User: A tyrosine sits among alanines, a leucine and a valine on a helix of my target, a DUF1795 domain-containing protein from Flavobacterium. A 77-residue minibinder lies against this region with its first and third helices.

Target: MKTVFAQFLALISYVGFAQNSPTVFTSKEFGWTISLPSDYKKMHTDQPDMIVAYEKDASNNIQAYWEDFDESKDGNYVEALRAVKKDVTEAANEQLPGSSTTVETSETFSGKKFAVFTSKVVLDASFSANTVTFARVFKKKAVSINVTYSDEAEGKKLLEAVRKSVFK

Starting binder: DLEILLFFFIQIYKKLMSDDDDAKDKFDPLYNDFEDVLDKFDDDDDDYDEIENEAFSLIREFMHLLQKILMKRFKRR

Structure prediction before any mutation:
């Protein structure tokens, strides 16, 4: 984790030069409006299932996806996602014991209840990654909002933005 | 460190997806992109910040694809 990561971290330090006005994103399909810090840039995406993607840098970003999921036919979405995240966490720990955890909770914001999966991966003493996934089905479309961070202050900003966001 | 990350995600894939030929077809392009990025790290004077950003972007795409396929598998069970 040598010179390359030091240069990468230096680029993150430019945060103080951004405008004070937040970046506002709206999804008409989901009635979702979120205000993001002004130093977050829209990521270019070619993925048709992407709702929104913004990053400060490669290690601190927010990405939201949708997928068709009809719980009358497909089973329970949160149960499926729990199983997938458990399988991924177990596979990660087989590769590097003690490297990965995933914890499930729930949160309610904007009158909507979300399952919340908090994952942490530690590669070595100087590098870790956190992912918090907010998951909910809207009619026949499942939405996952993924906050990824390595910097605790950036994670706090992004999580607060999600929790203050509005679903109409 | 990037090689360790790549190996880490490849092992997760092998554990979870090795018997799925359809998954292999979708992941092979990402493997090729990873190899291209790693070749750039071997060059003496490359801009490592840009290469590292490219690598993390590929890892994000890789993990998203993995989750999508596992979710589809759950639906079909």
């Amino acid at each position: 984790m040598k010179t390359v990561f030091a240069q990468f971290l230096a680029l993150i330090s430019y945060v103080g030069f951004a405008q004070n006005s937040p970046t506002v994103f709206t999804s008409k399909e989901f009635g979702w409006t979120i205000s993001l810090p002004s130093d977050y840039k829209k990521m270019h995406t070619d993925q048709p299932d992407m709702i929104v993607a913004y990053e400060k840098d490669a290690s601190n970003n927010i990405q939201a996806y949708w997928e068709d999921f009809d719980e009358s036919k497909d089973g329970n979405y949160v149960e499926a996602l729990r199983a997938v995240k458990k399988d991924v966490t177990e596979a990660a720990n087989e590769q590097l014991p003690g490297s990965s955890t995933t914890v499930e909770t729930s949160e309610t914001f904007s009158g909507k209840k979300f399952a919340v999966f908090t994952s942490k991966v530690v590669l070595d003493a100087s590098f870790s990654a956190n992912t918090v996934t907010f998951a909910r089905v809207f009619k026949k479309k499942a939405v996952s909002i993924n906050v990824t961070y390595s910097d605790e202050a950036e994670g706090k900003k992004l999580l607060e933005a999600v929790r203050k966001s509005v679903f109409k | 460190d990037l090689e360790i990350l790549l190996f880490f995600f490849i092992q997760i894939y092998k554990k979870l997806m090795s018997d799925d030929d359809d998954a292999k077809d979708k992941f092979d392009p990402l493997y090729n992109d990873f190899e291209d990025v790693l070749d750039k790290f071997d060059d003496d004077d490359d801009d490592y910040d840009e290469i590292e950003n490219e690598a993390f972007s590929l890892i994000r795409e890789f993990m998203h694809l993995l989750q999508k396929i596992l979710m589809k598998r759950f639906k079909r069970r």

What do the structures and outcomes rest on?

Expert: Both come from computer prediction, and nothing here is measured experimentally.

User: The first round makes I12Y and R60D. In the binder's first helix, Ile12 rests on target Ala91 and Ala92. In its third, Arg60 forms a salt bridge with target Glu55 and hydrogen-bonds to the Ala58 backbone. What happens?

Expert: Predicted affinity is much lower. Tyr12 meets target Val88 and Ala91, Asp60 bonds to Asn61, and the binder shifts. The larger ring may crowd the helix, or the acid may be repelled by Glu55.

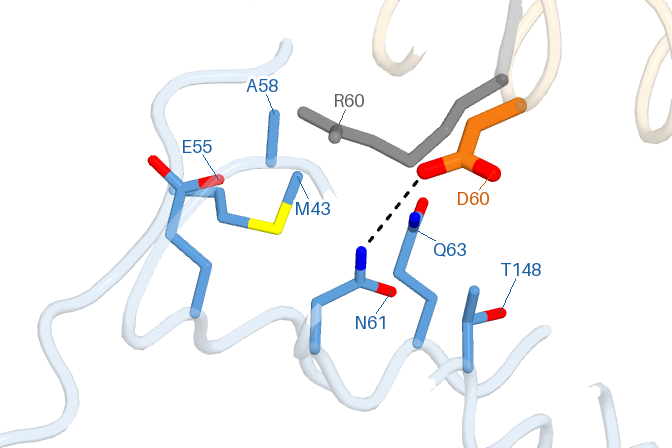
R60D near target Glu55, Ala58 and Asn61, with the old side chain gray, the new one orange and target residues blue. Throughout, dashed lines are the polar contacts of just the one model drawn; some don't hold up in repeat predictions, and the text doesn't count them.

User: What about I12L with F74M? Binder Phe74, in the third helix, lies on target Ala80.

Expert: Predicted binding is essentially unchanged, so the starting design remains the current lead. Leu12 covers the same alanines, and Met74 touches target Ala80 and Ala83. Both replacements preserve nonpolar contact, which probably explains the tolerance.

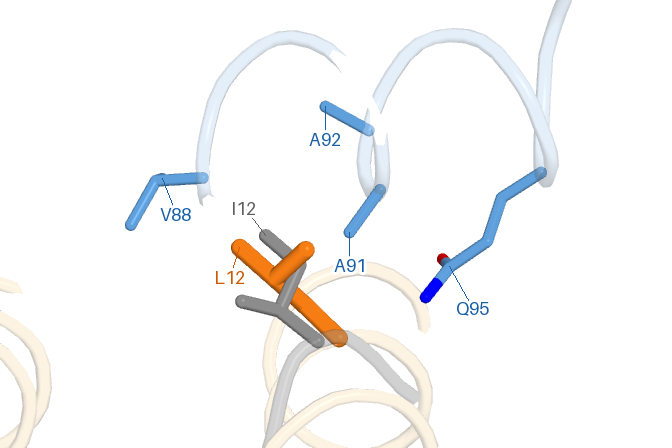
I12L beside target Ala91 and Ala92.

User: Next are L16V and R60Q. Binder Leu16, in the first helix, spans target Asp87, Val88 and Ala91.

Expert: This pair comes out behind in the prediction. Gln60 bonds to target Ala58, Asn61 and Gln63, but Val16 only grazes Asp87 and Ala91. Valine may be too short to bridge the gap.

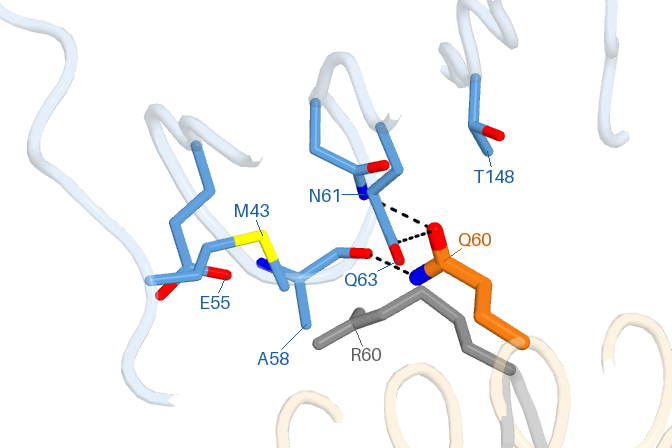
R60Q among target Ala58, Asn61 and Gln63.

User: And I12S with E52D? Glu52, in the binder's third helix, leans on target Phe5.

Expert: Predicted binding is reduced. Ser12 bonds to the target's Ala91 backbone and touches Gln95, Asp52 finds no stable partner, and the binder moves. One hydrogen bond may be poor compensation for lost nonpolar cover.

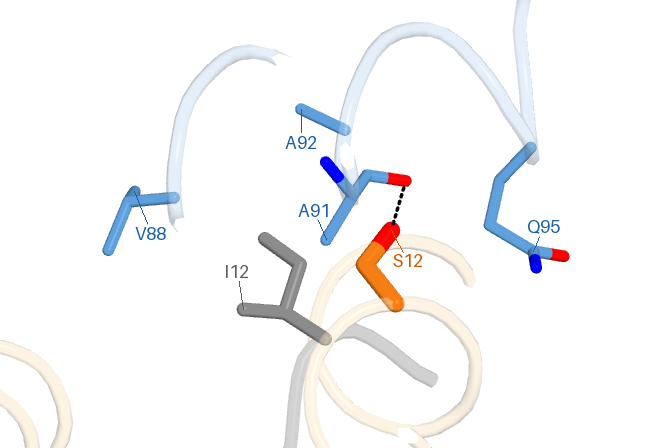
I12S near target Ala91 and Gln95.

User: Consider F8L and M71Y. Phe8, in the binder's first helix, contacts target Ala92, Gln95, Leu96 and Val121. Met71, in the third, nestles among target Phe69, Tyr77, Ala80, Leu81 and Val84.

Expert: Together they are expected to reduce affinity sharply. Leu8 misses target Leu96 and Val121, while Tyr71 turns toward Phe69 and Asp74 as the binder shifts. Two hydrophobic patches lose cover, and either could be responsible.

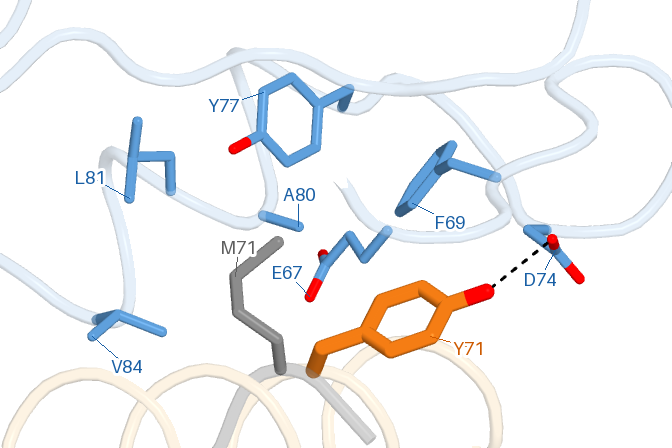
M71Y with target Phe69, Asp74 and Tyr77.

User: How do F9Y and F56I fare? Binder Phe9 has no consistent target contact, while Phe56, in the third helix, sits against target Ala58 and Phe127.

Expert: Predicted affinity is higher, and this becomes the current lead. Tyr9 brushes target Val121 and Phe127, and Ile56 keeps Ala58. Binder Phe8 gains target Ser99, and Arg60 trades Glu55 for Thr148. The helices may settle more comfortably, though neither replacement can be credited alone.

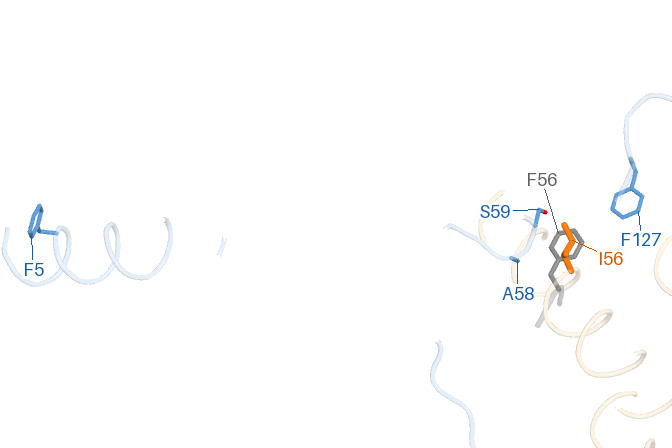
F56I near target Ala58 and Phe127.

User: From there, what about I56V and F74K? Binder Ile56 touches target Ala58, and Phe74 now covers Ala80 and Ala83.

Expert: The prediction puts this far behind the current lead. Val56 retains target Ala58, and Lys74 keeps both alanines while adding Val84 and a salt bridge to Asp87. The contacts hardly explain the drop, though placing a charge on a nonpolar patch may be costly.

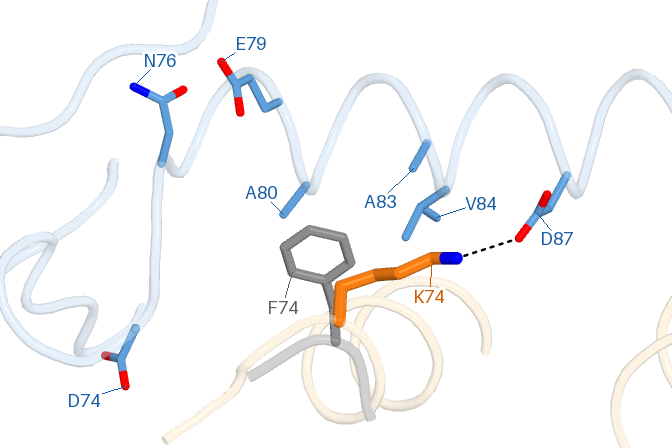
F74K beside target Ala80, Ala83 and Asp87.

User: Take F7N with I12E. Binder Phe7 skims target Gln95, and Ile12 still covers the alanine pair.

Expert: Predicted binding is greatly reduced. Asn7 has no lasting contact, Glu12 scarcely reaches target Ala91, and binder Phe8 loses target Leu96 and Ser99. Alanines offer a carboxylate nothing to replace the water it would shed, a likely penalty.

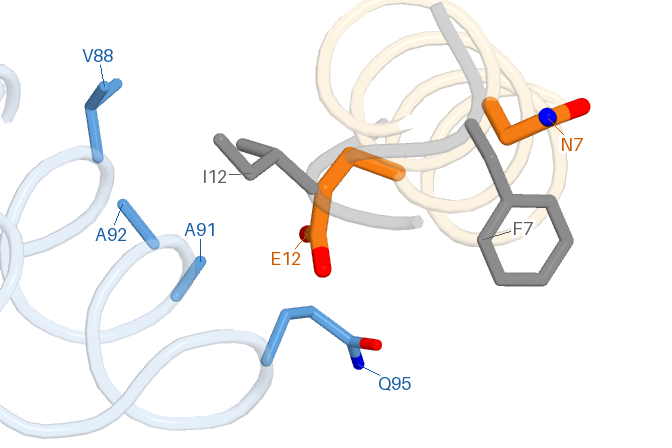
I12E and F7N near target Ala91, Ala92 and Gln95.

User: What if binder Ile12 and Leu16, which together cover target Asp87, Val88, Ala91 and Ala92, become I12M and L16I?

Expert: Predicted affinity is far lower. Met12 keeps both alanines, but Ile16 only brushes target Ala91. Like valine, isoleucine branches close to the backbone, which may prevent it from reaching as leucine does.

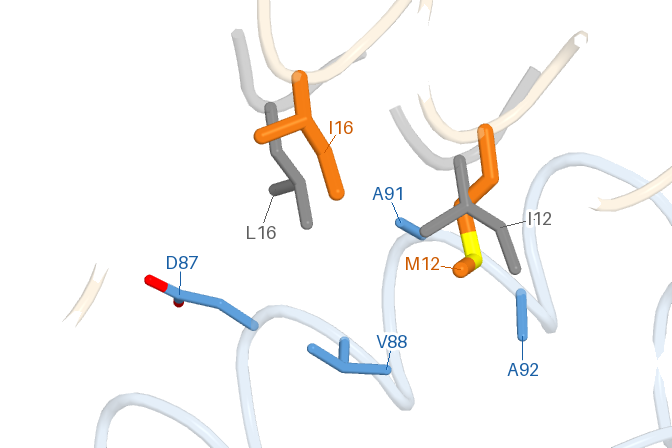
I12M and L16I facing target Val88, Ala91 and Ala92.

User: Now H64Y and M71F. His64, in the binder's third helix, hydrogen-bonds to target Gln47 and Asp49 and rests on Tyr65. Met71 occupies the patch beside target Tyr77.

Expert: The design falls far behind in the prediction. Its placement is too uncertain to describe new contacts. Larger, rigid rings may not fit at one or both positions.

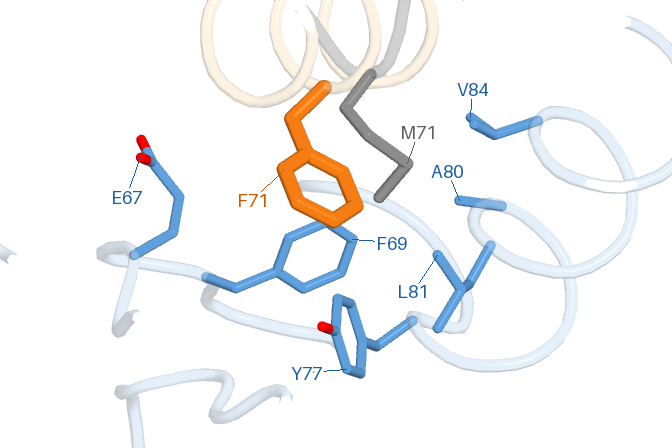
M71F with target Tyr77, Leu81 and Val84.

User: And Y9W with K68I? Binder Tyr9 lightly touches target Val121 and Phe127, while Lys68, in the third helix, pairs with target Asp49.

Expert: These are expected to reduce affinity substantially. Trp9 lies on target Val88 instead, Ile68 merely grazes Asp49, and binder His64 loses its bond to target Gln47. Removing the charge pair plausibly loosens this polar edge.

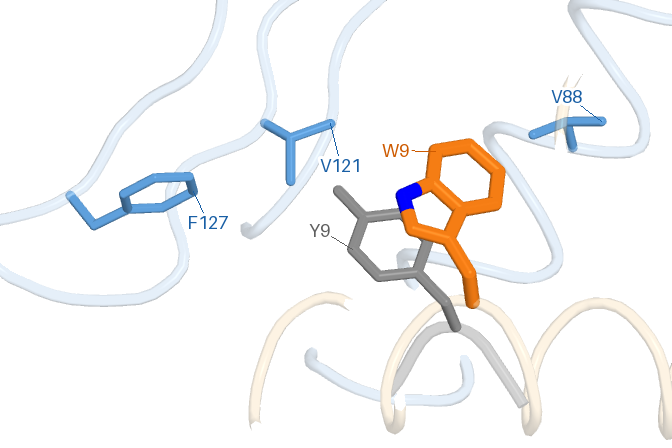
Y9W near target Val88, Val121 and Phe127.

User: What do E61L and M71K do? Binder Glu61 just reaches target Gln47, and Met71 contacts Tyr77, Ala80, Leu81 and Val84.

Expert: Predicted binding is heavily reduced. Leu61 rests on target Gln47. Lys71 pairs with Glu67, bonds to Tyr77 and keeps Val84, but gives up Ala80 and Leu81. The new polar links probably cannot repay that lost packing.

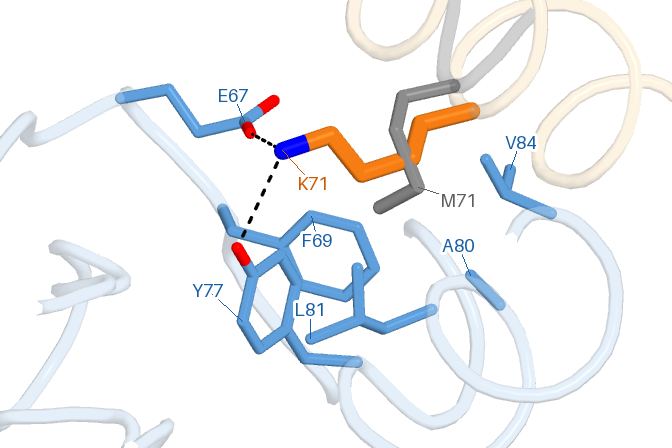
M71K among target Glu67, Tyr77 and Val84.

User: How about K15R and L16M? Binder Lys15 touches target Ala91 and forms a salt bridge with Glu94, next to Leu16 on target Asp87, Val88 and Ala91.

Expert: Here predicted affinity is much lower. Arg15 keeps the salt bridge, though not Ala91, and Met16 keeps all of leucine's partners. Binder Lys68 loses its pairing with target Asp49, but the local contacts leave so large a drop unexplained.

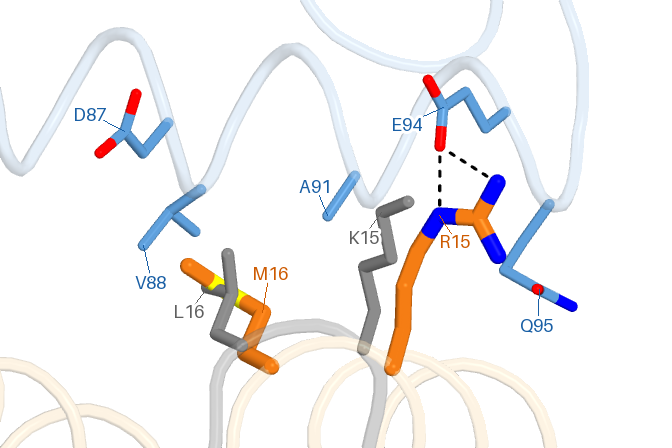
L16M and K15R opposite target Val88, Ala91 and Glu94.

User: Then R60N and F74W? Binder Arg60 leans on and bonds to target Thr148, and Phe74 covers Ala80 and Ala83.

Expert: This comes out ahead in the prediction and becomes the current lead. Binder Asn60 and Asn53 both bond to the target's Ala58 backbone, while Trp74 spreads over target Gly75, Glu79 and Ala80. A broad ring may suit that shallow surface, and a short amide the loop, but their contributions cannot be separated.

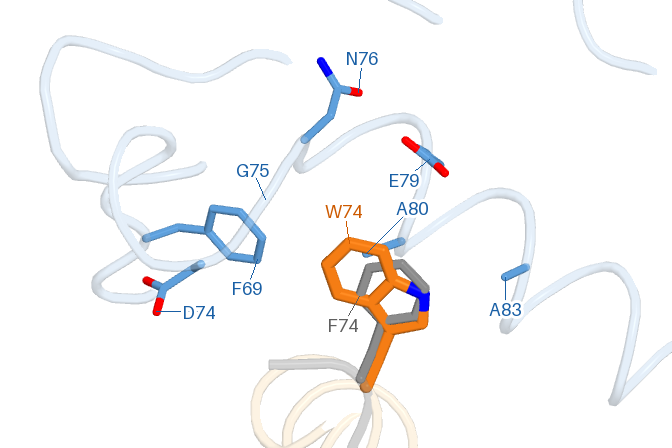
F74W over target Gly75, Glu79 and Ala80.

User: What about Q11N and N53Q? Binder Gln11 rests on target Gln95, and Asn53 both touches Ala58 and bonds to its backbone.

Expert: Predicted binding stays about level, so the current lead stands. Asn11 still meets target Gln95, and Gln53 keeps the backbone bond. Either amide length apparently serves.

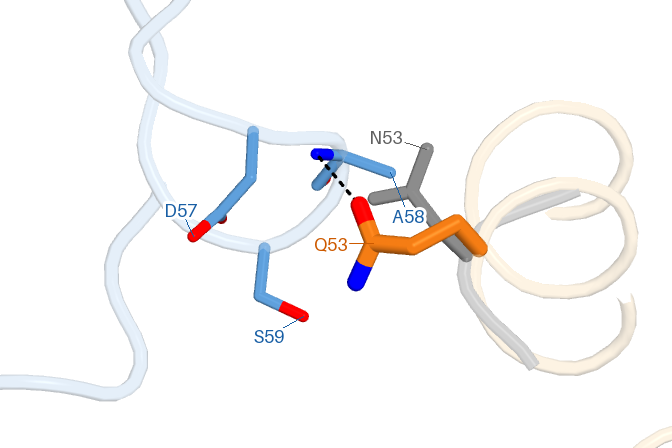
N53Q beside target Ala58.

User: Which design is best overall?

Expert: The one carrying F9Y, F56I, R60N and F74W. It is far ahead of the start in the prediction, with a confidently modelled interface.

Final binder: DLEILLFFYIQIYKKLMSDDDDAKDKFDPLYNDFEDVLDKFDDDDDDYDEIENEAISLINEFMHLLQKILMKRWKRR

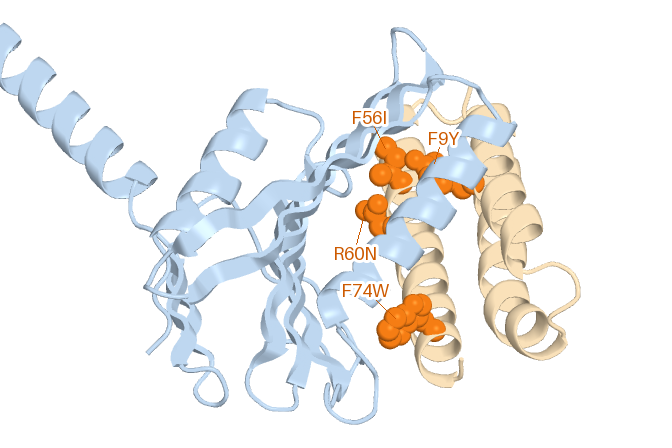
The final complex, with the target pale blue, the binder pale orange and the changed side chains as orange spheres.

User: So what does this target want from a binder?

Expert: The replacements all come in pairs, so single positions are read by inference. The predictions favor hydrophobic side chains of particular shapes along the target's helical face. In the binder's first helix, that means Phe8 reaching target Leu96 and Val121, isoleucine or leucine at 12 over Ala91 and Ala92, and Leu16 against Val88. In the third, it means flexible Met71 beside target Tyr77 and Leu81, with Trp74 over Ala80.

Around these, they favor binder Tyr9 and Ile56, and amides at 53 and 60 for the target's Ala58 backbone. The best design also keeps binder His64 on target Tyr65, and Lys15, Lys68 and Lys75 paired with target Glu94, Asp49 and Glu67, though Lys75 is never varied.

They argue against charges at binder positions 12, 71 and 74, aromatic rings at 12 and 71, and trading Leu16 even for a similar residue. A new salt bridge on a nonpolar patch is no assurance of better predicted binding.